# Mutations in a minibinder against a Burkholderiaceae short-chain dehydrogenase/reductase

Target, short-chain dehydrogenase/reductase SDR: MTRHEMLKGNTATALAPIRPYHEFDRSGGVTAYAAAKAAINRFTEGLAAELQADNIAVNSVAPSTAIRTPGSERFIPDGYPVEAVEYLVETALALCSTPARQRTGCIAHSLHFPLAAGLEVFGLDGAGKLPLPVVPAWAHPGLLRSTLREG

Starting minibinder: SDDEVELEVEDLEPFTFSLDGDPDDLREDLQEFIEEAIDRAFELAEEHNPEIKSFDLLIIKTDDGEVNLMPAVTFDNKGKKIILVIIPFSIS

All structures and effects on binding described here are computed predictions, not measurements.

## Serine 54 to tyrosine, isoleucine 60 to tyrosine

This variant underperforms in silico against the starting design, which remains the template (the best design so far). Binder Tyr60 adds contact with target Ile56, but Tyr54 loses target Lys37, and binder Ile52 leaves target Tyr33. One or both rings may be too bulky for this strand, which pairs with the target's sheet.

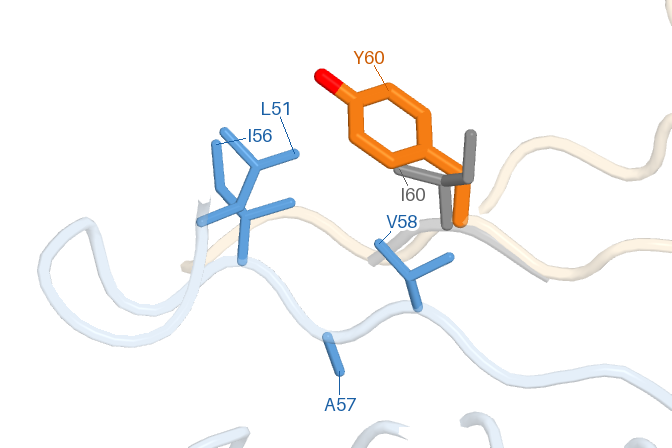
Isoleucine 60 to tyrosine, with the old side chain gray, the new one orange, and target residues including Ile56 and Val58 blue. Throughout, dashed lines are the polar contacts of just the one model drawn; the description keeps to bonds found in a majority of the models.

## Glutamate 46 to lysine, lysine 53 to serine

Predicted affinity barely moves, and the template stays. Binder Lys46 replaces a salt bridge to target Arg74 with a like charge, while Ser53 gives up only glancing contacts. That bridge appears dispensable.

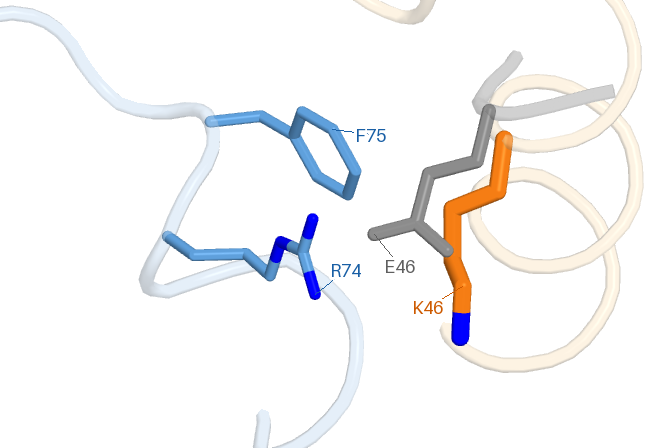
Glutamate 46 to lysine, beside target Arg74 and Phe75.

## Phenylalanine 42 to lysine, aspartate 56 to asparagine, leucine 58 to tyrosine, isoleucine 59 to leucine

These mutations are predicted to destabilize the complex severely. Binder Lys42 loses target Gly71, and Asn56 trades the salt bridge with target Lys37 for hydrogen bonds. Binder Tyr58 and Leu59 both touch more of the target, so extra contact need not mean better fit.

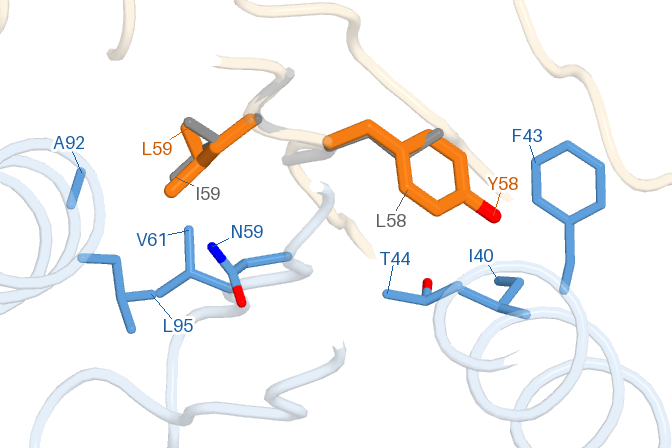
Isoleucine 59 to leucine and leucine 58 to tyrosine, near target Phe43, Val61 and Leu95.

## Arginine 27 to glutamate, phenylalanine 42 to tryptophan, alanine 72 to isoleucine, aspartate 76 to phenylalanine

The variant roughly ties in silico and is not kept. Binder Glu27 faces target Glu90 with a like charge where there was a salt bridge. New hydrophobic contacts may compensate: binder Ile72 meets target Ile40, and Phe76 meets target Val30 and Tyr33.

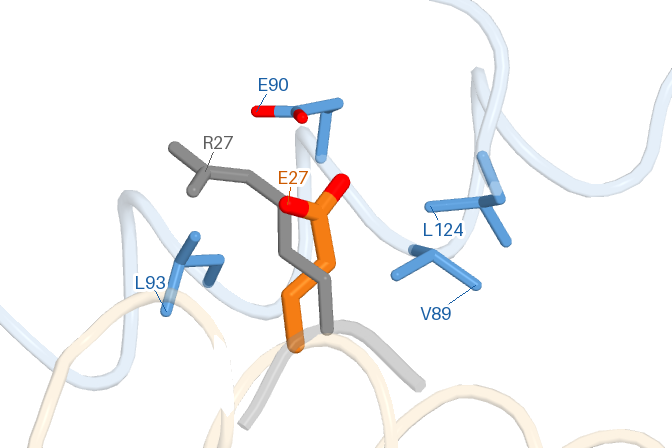
Arginine 27 to glutamate, near target Glu90 and Leu124.

## Glutamine 31 to phenylalanine, glutamate 35 to tyrosine, serine 54 to valine, aspartate 56 to glutamine

Little change in affinity is expected, so the template stands. Binder Gln56 gives up the salt bridge to target Lys37 but hydrogen-bonds to target Asn41 and Ser60, perhaps an even exchange. The binder's new rings reach target Val89 and Pro70, while its Val54 keeps serine's neighbors.

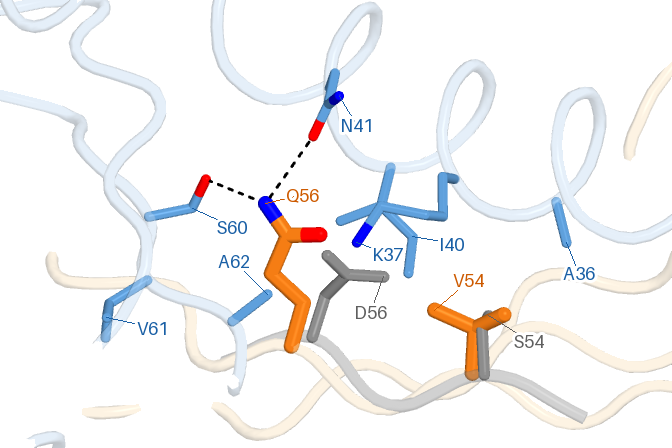
Aspartate 56 to glutamine and serine 54 to valine, near target Lys37, Asn41 and Ser60.

## Leucine 19 to alanine, isoleucine 38 to valine, serine 54 to aspartate, isoleucine 59 to asparagine

This set is expected to hurt badly. The binder cannot be placed reliably, so its new contacts are unknown. In the template, Ile59 rests against target Ala92 and Leu95, and Ile38 against target Ile67 and Thr69. Making the first polar and shortening the second could undermine that packing, though neither is tested alone.

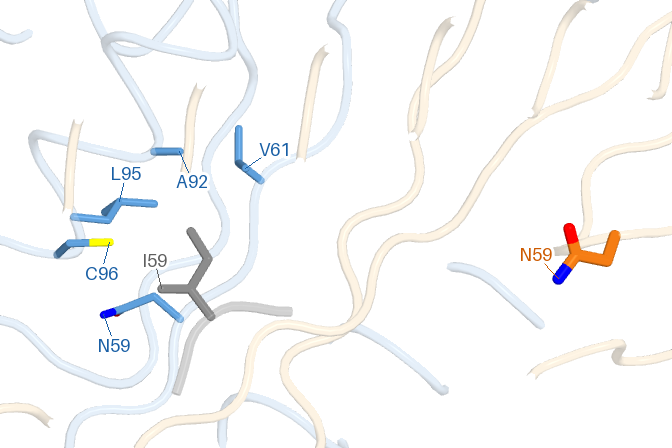
Isoleucine 59 to asparagine, laid onto the template's pose near target Ala92 and Leu95.

## Leucine 30 to isoleucine, threonine 62 to lysine

The pair is predicted to stabilize the complex, and this variant becomes the template. Binder Ile30 lies against target Val89 and Leu93, as leucine does, and Lys62, like threonine, only grazes target Asn55 and Ile56. These similar contacts do not explain the gain.

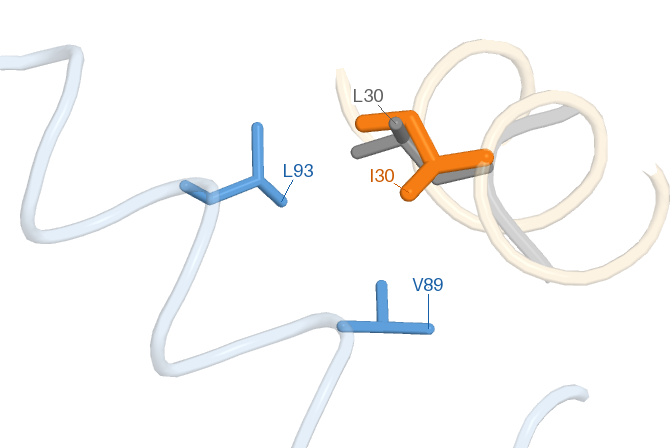
Leucine 30 to isoleucine, against target Val89 and Leu93.

## Leucine 26 to isoleucine, arginine 27 to lysine

In silico, this variant matches the new template without replacing it. Binder Lys27 keeps the positive charge and the salt bridge to target Glu90, while Ile26 merely brushes target Leu93.

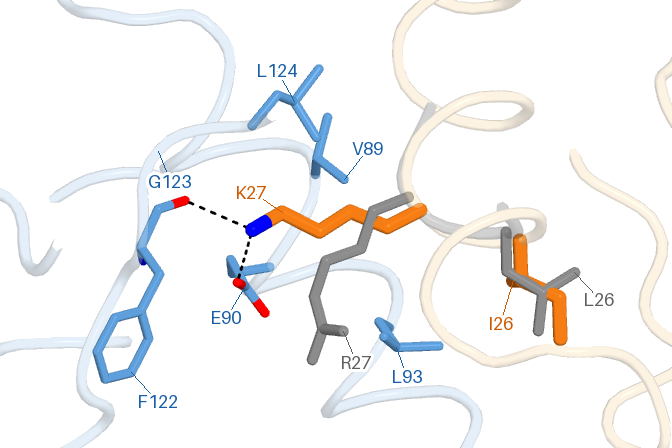
Arginine 27 to lysine and leucine 26 to isoleucine, near target Glu90 and Leu93.

## Serine 54 to valine, phenylalanine 89 to methionine

Together these are expected to reduce affinity. Binder Val54 retains target Tyr33 and Lys37, but Met89, in a binder loop, loses the ring's packing against target Phe43 and Leu47. That loss is the likelier cause, since Val54 is tolerated in an earlier combination.

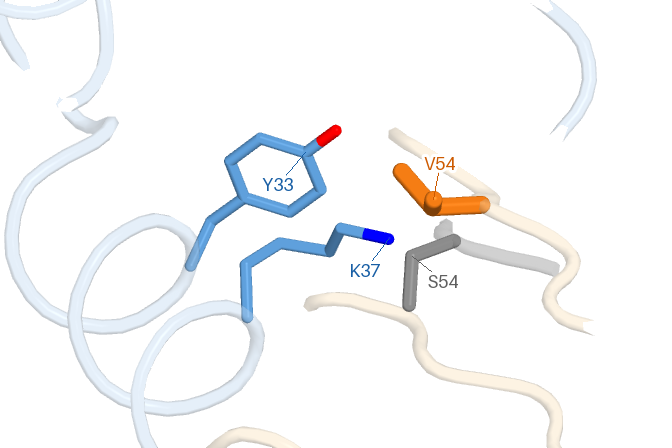
Serine 54 to valine, beside target Tyr33 and Lys37.

## Arginine 27 to methionine, glutamine 31 to histidine, aspartate 39 to serine, leucine 57 to tyrosine

The variant underperforms by a wide margin in silico. Binder Met27 and His31 keep their neighbors, though the salt bridge to target Glu90 goes. Binder Ser39 loses the hydrogen bond to target Thr69, and Tyr57 shifts its side-chain contact from target Val61 to Leu88. The missing hydrogen bond or the larger ring may be responsible.

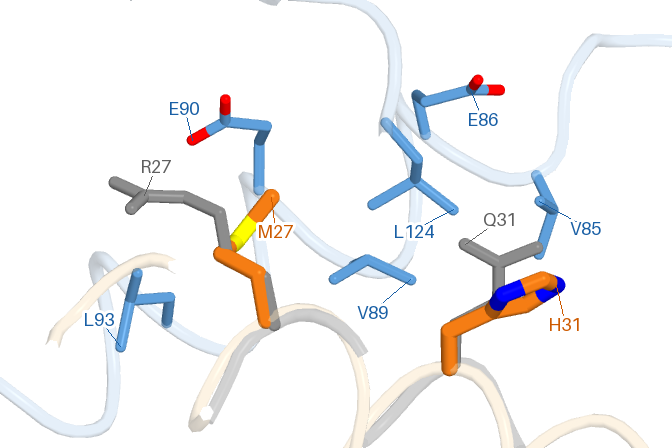
Arginine 27 to methionine and glutamine 31 to histidine, near target Val85, Glu90 and Leu124.

## Leucine 19 to valine, aspartate 39 to asparagine, leucine 57 to alanine, isoleucine 59 to valine

A less stable complex is predicted. Binder Val19 still meets target Cys96, and Asn39 preserves aspartate's hydrogen bonds. The strands stay paired, but binder Ala57 loses side-chain contact with target Val61, and Val59 with target Ala92, suggesting that the smaller residues underfill this hydrophobic patch.

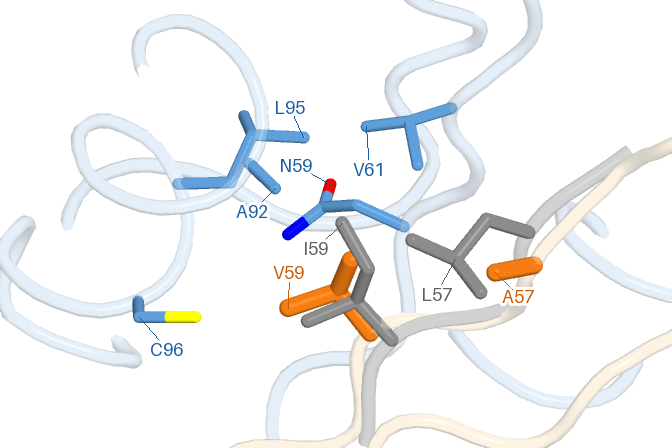
Isoleucine 59 to valine and leucine 57 to alanine, near target Val61, Ala92 and Leu95.

## Glutamate 35 to histidine, isoleucine 52 to histidine, leucine 57 to valine, valine 67 to phenylalanine

These are expected neither to help nor to hurt, and are left behind. The binder's histidines and Phe67 keep their predecessors' partners. Binder Val57 loses side-chain packing with target Val61 while holding the backbone hydrogen bond, so that packing appears negotiable.

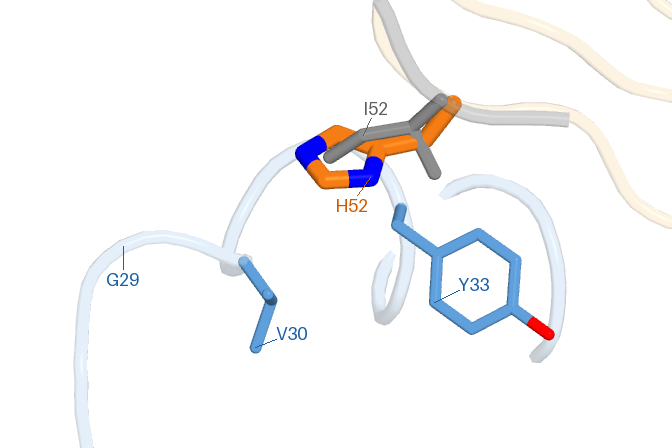
Isoleucine 52 to histidine, beside target Val30 and Tyr33.

## Leucine 19 to alanine, serine 54 to glycine, lysine 62 to leucine, aspartate 63 to glutamate

Modelled binding is about level, leaving the template in place. Binder Ala19 and Gly54 almost lose touch with the target. Binder Leu62 gains target Ile56, while Glu63 drops a hydrogen bond to target Asn55. Tolerance of Ala19 here suggests it does not by itself explain the earlier unplaceable variant.

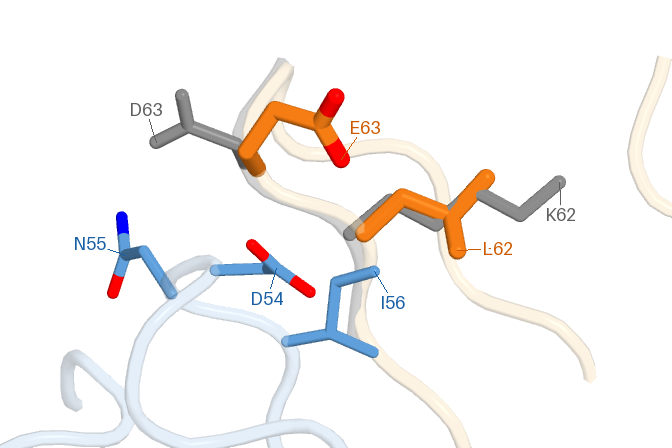
Aspartate 63 to glutamate and lysine 62 to leucine, near target Asn55 and Ile56.

## Glutamate 28 to arginine, threonine 74 to isoleucine

The predicted effect is neutral, and the pair is not adopted. Binder Ile74 extends beyond target Ala36 to Tyr33, Lys37 and Ile40, while Arg28 only skims target Leu124. Broader coverage of this target helix brings no evident benefit here.

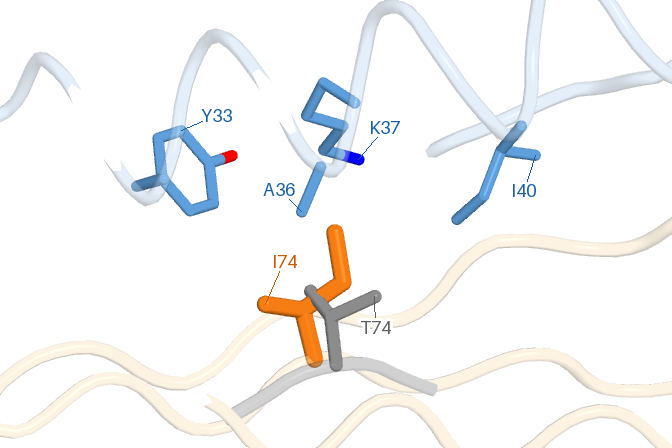
Threonine 74 to isoleucine, against target Tyr33, Ala36, Lys37 and Ile40.

## Glutamine 31 to alanine, valine 67 to alanine, threonine 74 to isoleucine, lysine 81 to glutamate

This combination is expected to enhance affinity, and all four mutations enter the template. Binder Ile74 again spreads along the target helix, Ala31 keeps target Leu124 but loses Val85, and Ala67 stays against target Cys96. Binder Glu81 makes no lasting contact. Since Ile74 brings no gain alongside Arg28, the other mutations probably contribute.

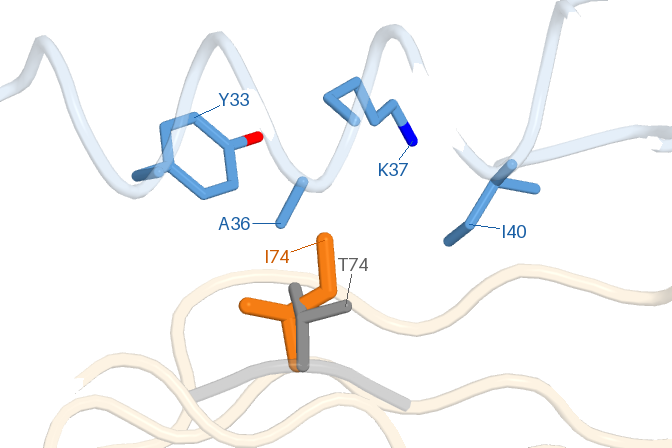
Threonine 74 to isoleucine, with target Tyr33, Ala36, Lys37 and Ile40.

## Glutamate 28 to arginine, aspartate 63 to proline

Computed binding stays close to that of the updated template, which is retained. Binder Arg28 gains a salt bridge to target Asp125, while Pro63 loses hydrogen bonds to the backbones of target Asn55 and Ala100. The effects may cancel.

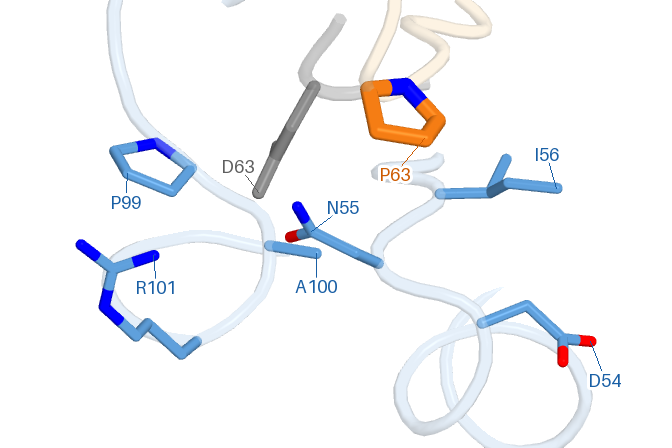
Aspartate 63 to proline, near target Asn55, Pro99 and Ala100.

## Aspartate 24 to asparagine, isoleucine 60 to leucine, lysine 61 to aspartate, leucine 84 to arginine

The mutations are predicted to destabilize the complex. Binder Leu60 and Asp61 preserve the existing contacts, and Asn24 hardly reaches the target. Binder Arg84 abandons target Ile40, a hydrophobic partner better suited to leucine, which may account for the decline.

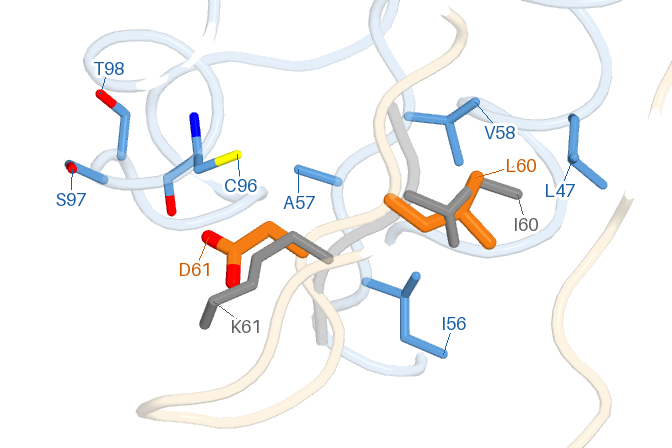
Lysine 61 to aspartate and isoleucine 60 to leucine, near target Ala57, Val58 and Cys96.

## The resulting design

The best design in silico carries leucine 30 to isoleucine, glutamine 31 to alanine, threonine 62 to lysine, valine 67 to alanine, threonine 74 to isoleucine and lysine 81 to glutamate.

Its sequence: SDDEVELEVEDLEPFTFSLDGDPDDLREDIAEFIEEAIDRAFELAEEHNPEIKSFDLLIIKKDDGEANLMPAVIFDNKGKEIILVIIPFSIS

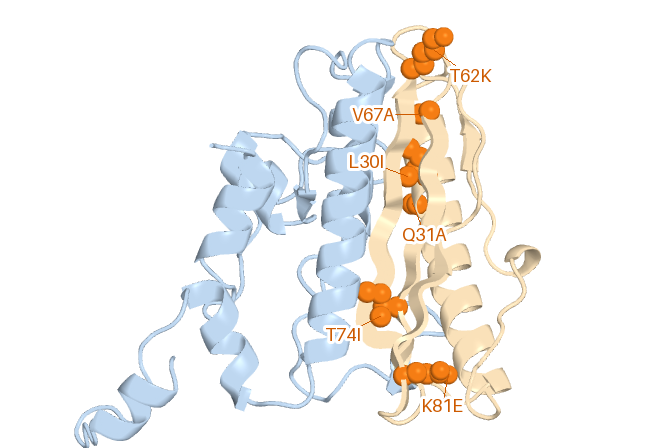
The final complex, with the target pale blue, the binder pale orange and side chains that differ from the start as orange spheres.

## What this target wants from a binder

The predictions favor a binder strand whose residues 57, 59 and 61 form backbone hydrogen bonds with target Val61, Asn59 and Ala57. Medium-sized aliphatic side chains suit it: leucine or valine at 57, leucine at 58, and isoleucine at 59 and 60.

On the binder's helix, they favor hydrophobic Ile30 and Ile34 around target Val89, Ile38 against target Ile67, Asp39 hydrogen-bonded to target Thr69 and Gly71, and an aromatic residue at 42 beside target Phe75. Nonpolar binder Ile74 and Leu84 cover target Ile40. Individual salt bridges appear less important.

Because the mutations come in groups, the cautions are inferences. The predictions disfavor tyrosines along the binder's pairing strand, replacement of its Asp39, Ile59 or Phe89, and positive charges at its positions 42 and 84.